Researcher: How does a small helical binder grip a surface where greasy aromatic rings lie among arginines, lysines and exposed loop backbone? That is the problem at this site on a GIY-YIG nuclease family protein from a Candidatus Helarchaeota archaeon.

The target sequence is: MTQGVYALIIENGNEKHLQIGKLGNFLFIKGLYVYIGSALGRTSTSLEHRLKRHLSSVKKKLFWHIDFFLNSNEVEVFALIFSQTSERKECELAYAVSQIETAQILVRRFGASDCACLSHLYYFSIQENELIDLIKSAFSKLNLKPILQNQKVS

The starting 63-residue minibinder is: QPTVTEAEYARAKRLDRELDDRVHRASQESPEAEARADAEYRRFERGIDEGSDAEILAYLARQ

Backbone model:
């Protein structure tokens, strides 16, 4: 419950240019995005702590690439898919997600720095439920049991 | 805003991974080792979330 890999399922409600730290300025088109991460500790580096930080609406400072995207207008995490594992599978999961037919990289090296992954953020133009099913399949291909947690309140 | 280069960002990202790995390994040793490793991560995280760019850069330079 404290260690694992995760995918944030993110909705961007409008097309916009964003400065992502010093990585550059990029066009973020309207649609769905998936961000891949991991946490292998049990307290301050636990899965729950990292997810809480990502989902927090109050940030004093933007530092990580994902901070700039999540802090922008009309960008919200609407679902979380995670799996408990003591293995660092972040790059393998990012690769599996990249193999989904409709996956696109809009920002190379987004969030990727501790392995040779091309990106940890992928864009999709498909519907939410279809995307969730495809991401669950990516976890399953790695023998990771996916757990879905919806974040939307309607 | 700021100010950390992509090289400094990459160093911060590596340190985040390294400190996470230290907490993971320490958790297999003892509760006391885990607490020490966790406290180190909390200091790093607080620096990222609340520190000035100069404070973050000084911290990274010592690593």
């Amino acid at each position: 419950m404290t260690q694992g890999v995760y995918a944030l399922i993110i909705e961007n409600g409008n097309e916009k240019h964003l400065q992502i730290g010093k990585l550059g300025n990029f066009l973020f088109i309207k649609g769905l995005y998936v961000y891949i991460g991991s946490a292998l500790g049990r307290t301050s580096t636990s899965l729950e702590h990292r997810l809480k930080r990502h989902l927090s609406s109050v940030k004093k400072k933007l530092f990580w690439h994902i901070d700039f995207f999540l802090n922008s207008n009309e960008v919200e995490v609407f679902a979380l898919i995670f799996s408990q594992t003591s293995e660092r599978k972040e790059c393998e999961l990012a690769y599996a997600v990249s193999q989904i037919e409709t996956a696109q990289i809009l920002v190379r090296r987004f969030g990727a720095s501790d392995c040779a992954c091309l990106s940890h953020l992928y864009y999709f133009s498909i519907q939410e439920n279809e995307l969730i099913d495809l991401i669950k399949s990516a976890f399953s291909k790695l023998n990771l049991k996916p757990i879905l947690q919806n974040q939307k309140v309607s | 805003q700021p100010t950390v280069t992509e090289a400094e960002y990459a160093r911060a990202k590596r340190l985040d991974r390294e400190l996470d790995d230290r907490v993971h390994r320490a958790s297999q040793e003892s509760p006391e080792a885990e607490a020490r490793a966790d406290a180190e991560y909390r200091r790093f995280e607080r620096g990222i979330d609340e520190g000035s760019d100069a404070e973050i850069l000084a911290y990274l330079a010592r690593q």

Modeller: Its first two helices do most of the touching, and the third contributes a little. All structures and binding effects here are model predictions, and experiments might show something different. Each step is compared with the parent, meaning the best design so far.

Researcher: What does R14N do, in the first helix?

Modeller: Predicted affinity stays about the same. The binder's Arg14 has no stable partner, whereas asparagine hydrogen-bonds to target Ser113 and Asp114. Such bonds may only replace ones to water, which would explain the lack of gain. The parent stays.

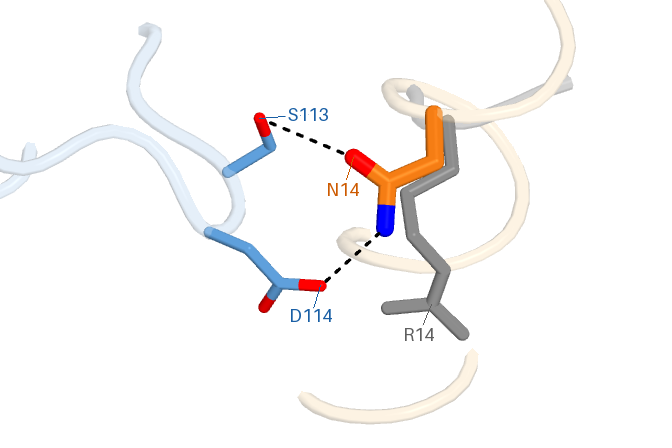
R14N beside target Ser113 and Asp114, with the old side chain gray, the new one orange and target residues blue. Throughout, dashed lines are the polar contacts of just the one model drawn; the discussion ignores those that don't recur across predictions.

Researcher: And D49I, in the second helix?

Modeller: That is expected to reduce affinity, so it is dropped. The binder's Asp49 forms a salt bridge with target Arg53. Isoleucine gives this up to lean against target Trp64, and binder Glu45 no longer rests against target His49. The nonpolar contact apparently cannot repay those losses.

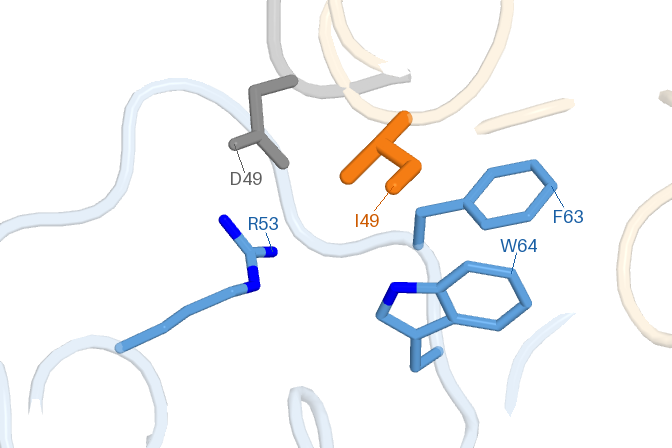
D49I with target Arg53, Phe63 and Trp64, the old binder overlaid on the new pose.

Researcher: What about its neighbour, with E50Y?

Modeller: No real change in affinity is expected. Glutamate and tyrosine both merely graze target Lys60, so the ring finds little to cover. A backbone hydrogen bond appears between binder Asp49 and target Lys61, without evident benefit. Glu50 remains.

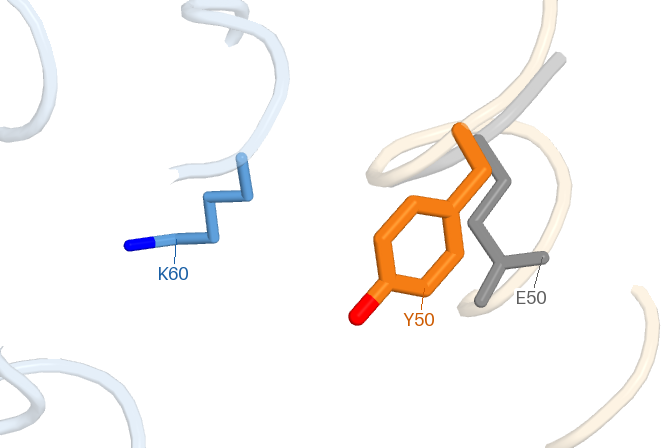
E50Y near target Lys60.

Researcher: How does I48V fare, in the same helix?

Modeller: It is predicted to be neutral and is not adopted. Valine is one carbon smaller than isoleucine, yet still meets target Phe63 and Trp64. Either branched hydrocarbon seems adequate against these rings.

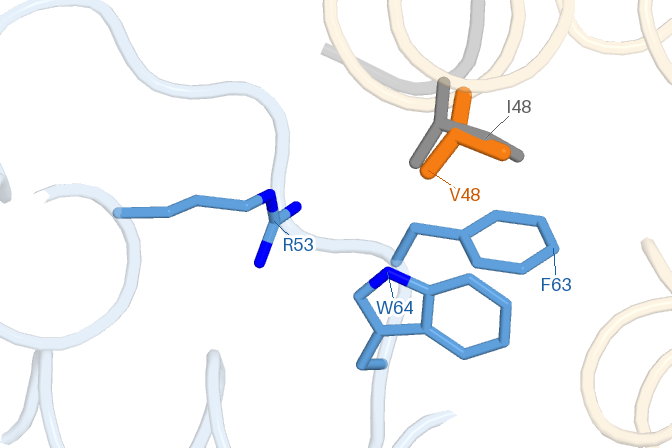
I48V with target Arg53, Phe63 and Trp64.

Researcher: What happens with T3W, in the opening loop?

Modeller: Expected affinity hardly moves. The binder's Thr3 only brushes target Lys22, while tryptophan spreads across target Gln19, Gly21, Lys22 and Phe68. The contacts don't explain why that brings no gain. The parent keeps threonine.

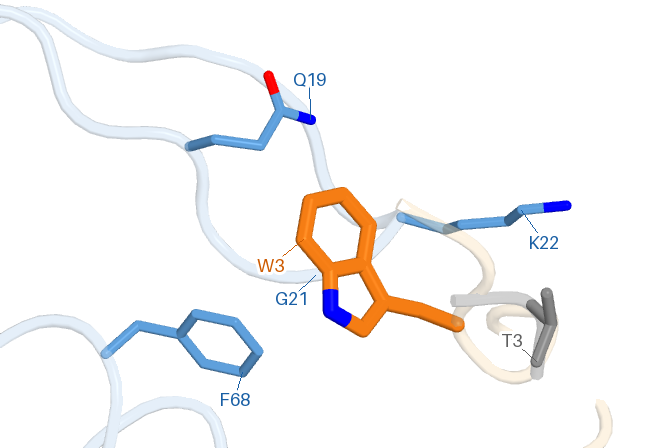
T3W with target Gln19, Gly21, Lys22 and Phe68.

Researcher: And E6P, at the start of the first helix?

Modeller: This step is predicted to leave affinity much as it is. The binder's Glu6 lies against target Lys22 and Leu23 and hydrogen-bonds to the latter's backbone. Proline retains only a faint touch on Lys22, but the backbone of binder Thr3 gains a hydrogen bond to that lysine, perhaps compensating. A helix's first turn also tends to tolerate proline. The change is left out.

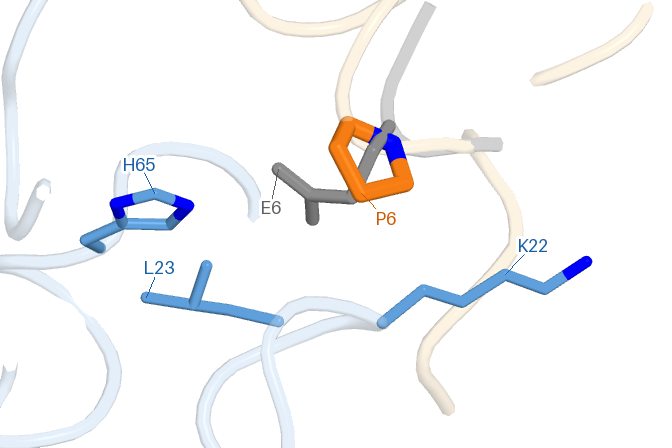
E6P with target Lys22, Leu23 and His65.

Researcher: Farther along that helix, what does D21Y do?

Modeller: It is expected to enhance affinity, and this design becomes the parent. The binder's Asp21 pairs with the charge of target Arg88, whereas tyrosine lies against that arginine. An aromatic face can suit the flat, positive guanidinium group while costing less to strip of water than a carboxylate.

The surroundings shift too. Binder Arg17 leaves the like-charged Arg88 and gains a hydrogen bond to target Ser113, and binder Val23 reaches target Gly41. Binder Asp20 loses its own bridge to Arg88, and binder Glu6 slips off target Lys22. The benefit may come from this whole rearrangement.

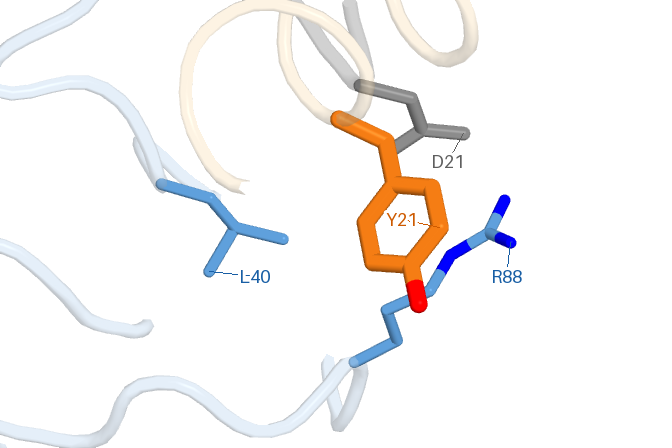
D21Y with target Leu40 and Arg88.

Researcher: What about I56K, in the third helix?

Modeller: Affinity is expected to fall, so Ile56 stays. Both side chains touch target Phe63, but lysine brings a positive charge to a nonpolar contact near target Lys61. That is probably a poorer match than isoleucine's plain hydrocarbon.

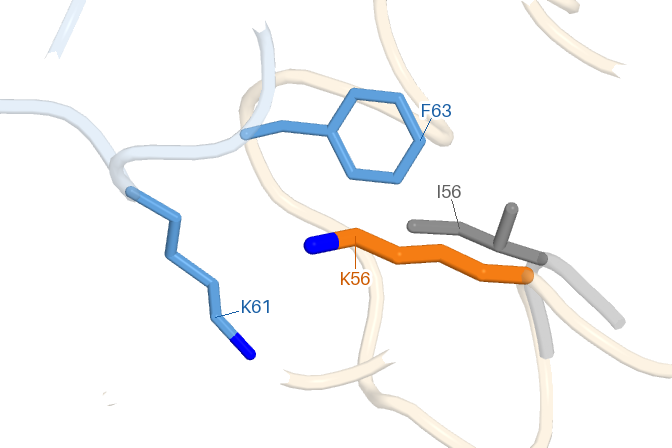
I56K with target Lys61 and Phe63.

Researcher: Back in the first helix, how does A12L do?

Modeller: The predictions have it enhancing affinity, and it joins D21Y in the parent. The binder's Ala12 already touches target Phe63 and Trp64, and leucine plausibly fills the space against them more completely. Elsewhere, binder Glu6 gains a salt bridge with target Arg109, binder Asp20 gains one with target Arg50, and binder Lys13 meets target Ala112. These may share in the effect.

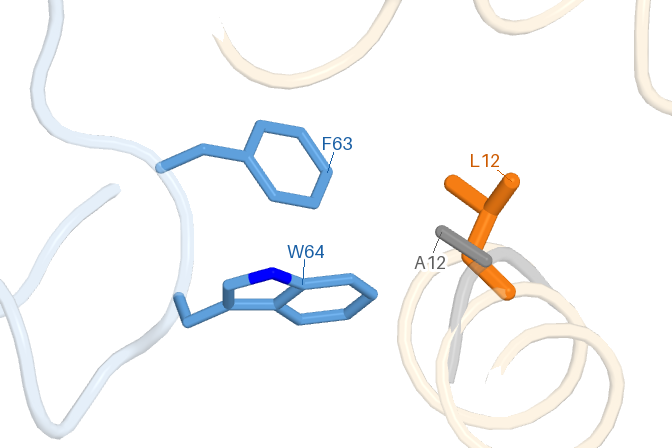
A12L against target Phe63 and Trp64.

Researcher: Suppose position 21 changes again, with Y21M?

Modeller: Methionine is expected to reduce affinity and is set aside. It settles against target Leu40 instead of Arg88, and binder Arg17 returns to that arginine. Although binder Ser27 reaches target Arg42, binder Leu12 loses target Trp64, and other first-helix contacts with target Gly111 and Tyr35 go too. Being nonpolar seems insufficient at position 21, which points to the ring itself.

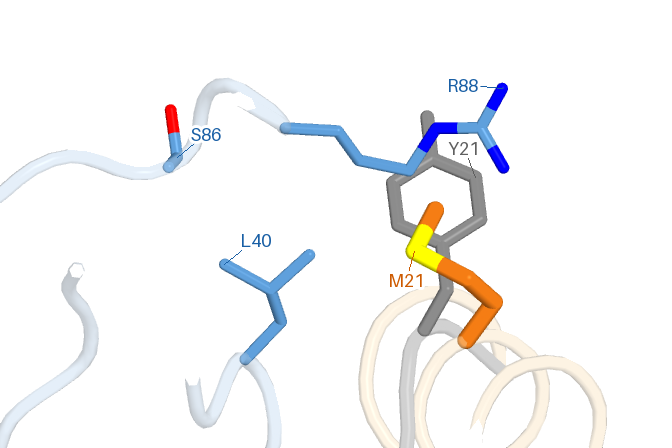
Y21M with target Leu40, Ser86 and Arg88.

Researcher: And H24M, one turn along?

Modeller: Here an enhancement in affinity is expected, so the parent now carries A12L+D21Y+H24M. The binder's His24 hydrogen-bonds to target Gln3 and touches target Leu40 and Ser86. Methionine gives up the bond but keeps the other contacts. A flexible, nonpolar chain probably suits the leucine better than a polar imidazole does.

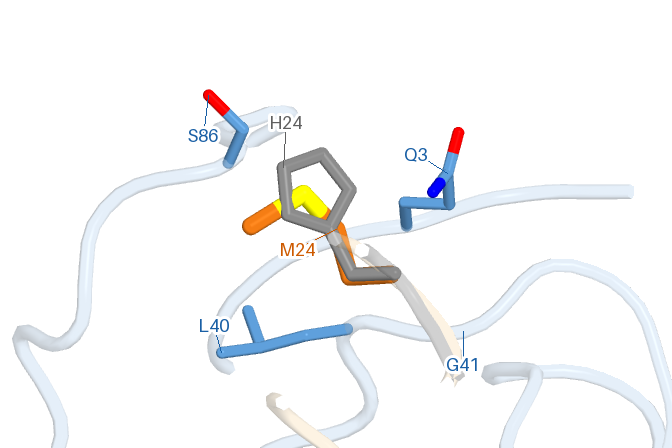
H24M with target Gln3, Leu40, Gly41 and Ser86.

Researcher: What does E34Y do, in the second helix?

Modeller: It is expected to reduce affinity, and the parent is unchanged. The binder's Glu34 forms a salt bridge with target Arg42. Tyrosine instead rests on that arginine and hydrogen-bonds to the side chain and backbone of target Thr43. Meanwhile, binder Asp20 loses its bridge to target Arg50, so fitting the ring may disturb a more valuable interaction. Placing an aromatic beside an arginine is no general recipe.

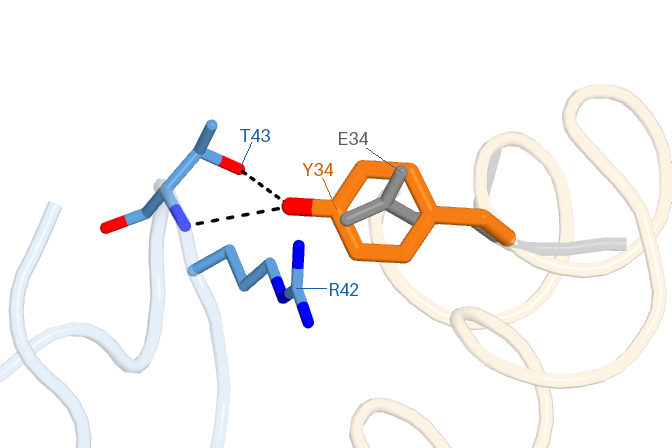
E34Y with target Arg42 and Thr43.

Researcher: How about I56Q, in the third helix?

Modeller: Reduced affinity is the prediction, and isoleucine is retained. Glutamine has no lasting hold on target Phe63 or anything else. Binder Pro2 moves against target Gly21, Phe63 and Phe68, but does not make up the difference. Together with lysine, this suggests position 56 needs a nonpolar side chain.

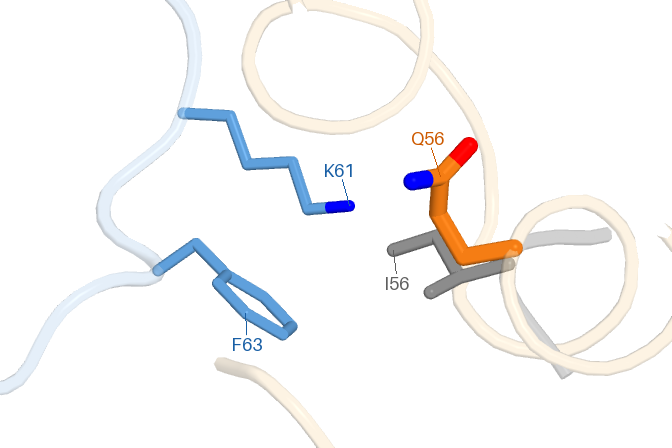
I56Q with target Lys61 and Phe63.

Researcher: What if Y21D restores the original residue?

Modeller: That is expected to reduce affinity sharply, so Tyr21 stays. The salt bridge with target Arg88 returns, but binder Arg17 also moves back against that like charge. Binder Tyr9 and Lys13 shift from target Gly111 and Ala112 to Ser113 and Asp114, and binder Leu12 loses target Trp64. As with methionine, removing the ring seems to alter how the whole helix sits.

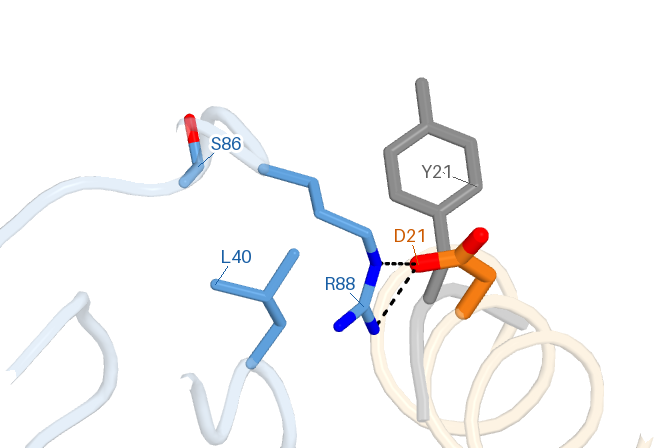
Y21D with target Leu40, Ser86 and Arg88.

Researcher: And E34S, in the second helix?

Modeller: Affinity is expected to hold about level, and the change is not kept. Serine loses the salt bridge with target Arg42 and finds no regular partner. That bridge therefore looks dispensable, and tyrosine's penalty more likely comes from accommodating its bulk than from removing the charge.

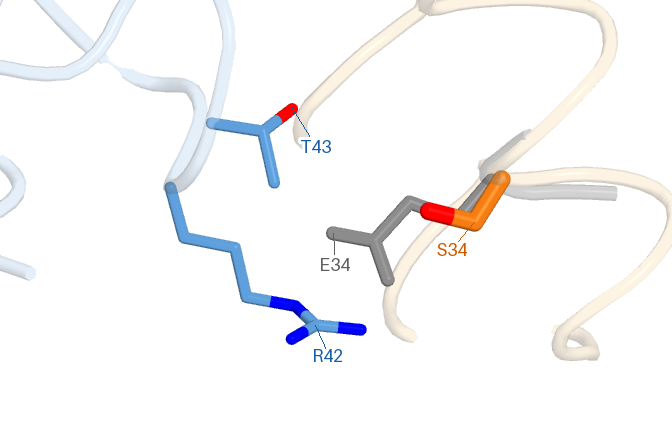
E34S with target Arg42 and Thr43.

Researcher: What does D20I do, midway along the first helix?

Modeller: A large reduction in affinity is expected, and it is discarded. The binder's Asp20 nestles among target Ala39, Leu40 and Thr45. It hydrogen-bonds to the backbone of target Leu40 and Gly41 and to Thr45, and pairs with target Arg50. Isoleucine still touches Leu40 and Thr45 but makes none of those polar bonds, probably leaving the loop's polar groups covered and unsatisfied. Binder Val23 also trades target Gly41 for Thr45, and binder Met24 loses target Ser86.

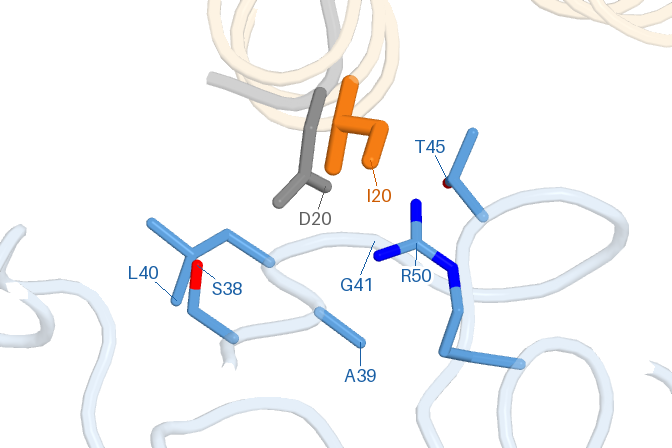
D20I with target Ser38, Ala39, Leu40, Gly41, Thr45 and Arg50.

Researcher: And D20E, at the same position?

Modeller: It is expected to reduce affinity, though less severely, so Asp20 remains. Glutamate keeps the close contacts and the bond to target Leu40's backbone, but loses the bonds to target Gly41, Thr45 and Arg50. Binder Leu12 also parts from target Trp64, and binder Glu6 from target Arg109. The extra methylene seems to misplace the carboxylate, so reach matters as well as charge.

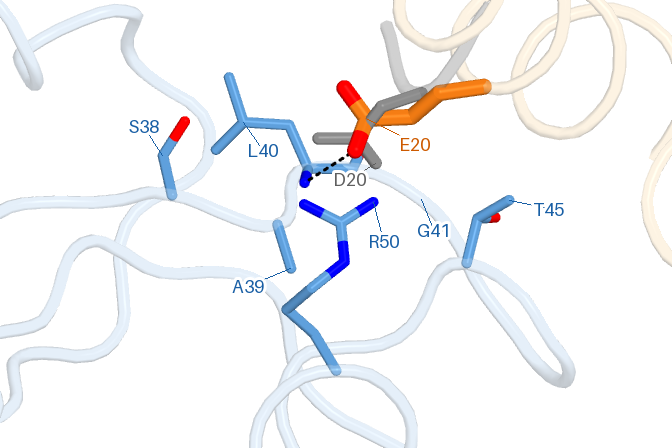
D20E with target Ser38, Ala39, Leu40, Gly41, Thr45 and Arg50.

Researcher: How does Y21W fare, just next door?

Modeller: The two designs are expected to bind about equally, and the parent keeps tyrosine. Tryptophan preserves the contact with target Arg88 and adds one with Leu40. Both aromatics outperform methionine and aspartate in the predictions, which supports a preference for a ring, with no evident reward for a larger one.

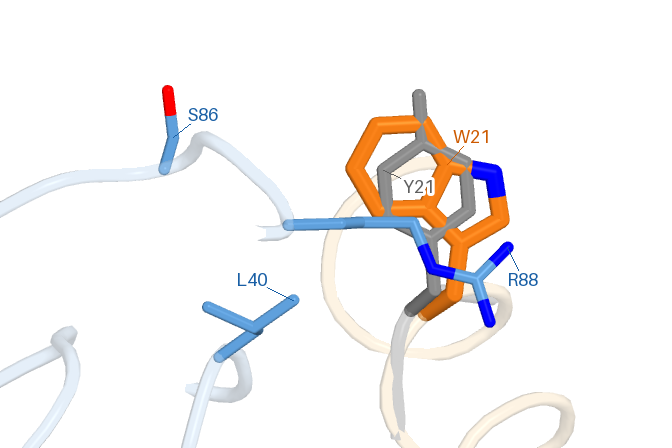
Y21W with target Leu40, Ser86 and Arg88.

Researcher: Which design comes out best overall?

Modeller: The one carrying A12L+D21Y+H24M, all in the first helix. It is expected to enhance affinity greatly over the starting design, and its interface is predicted with confidence.

Its sequence is: QPTVTEAEYARLKRLDRELDYRVMRASQESPEAEARADAEYRRFERGIDEGSDAEILAYLARQ

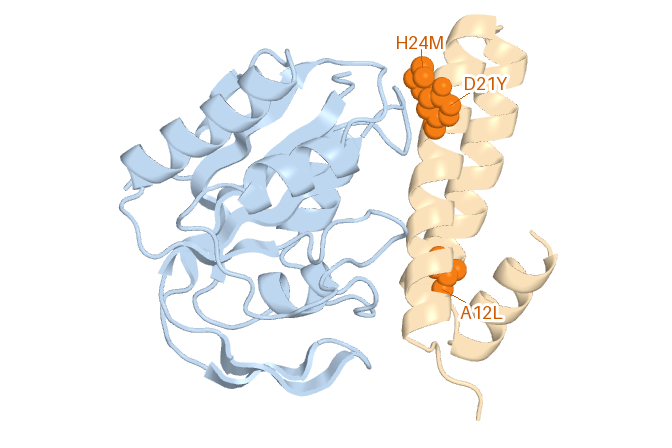
The final complex, with the target pale blue, the binder pale orange and the side chains changed by A12L+D21Y+H24M as orange spheres.

Researcher: So what does this target want from a binder?

Modeller: The predictions favor nonpolar cover for target Phe63 and Trp64, with leucine at binder position 12, isoleucine or valine at 48, and isoleucine at 56 against Phe63. Binder Val4, Tyr9 and Phe44 complete that patch, though no step tests them.

Around the target's Leu40 loop, they favor aspartate at binder position 20 to bond with the backbone, Thr45 and Arg50. Beside it belong an aromatic at 21 against target Arg88 and methionine at 24 against Leu40. Binder Asp49 is worth keeping opposite target Arg53, while positions 3, 6, 14 and 50 tolerate the changes tried without gaining from them.

The predictions argue against lengthening Asp20 or making it greasy, removing the ring at 21, putting polar groups at 56, or placing a bulky ring at 34. Matching the local chemistry while preserving neighbouring interactions appears to matter more than simply adding contacts.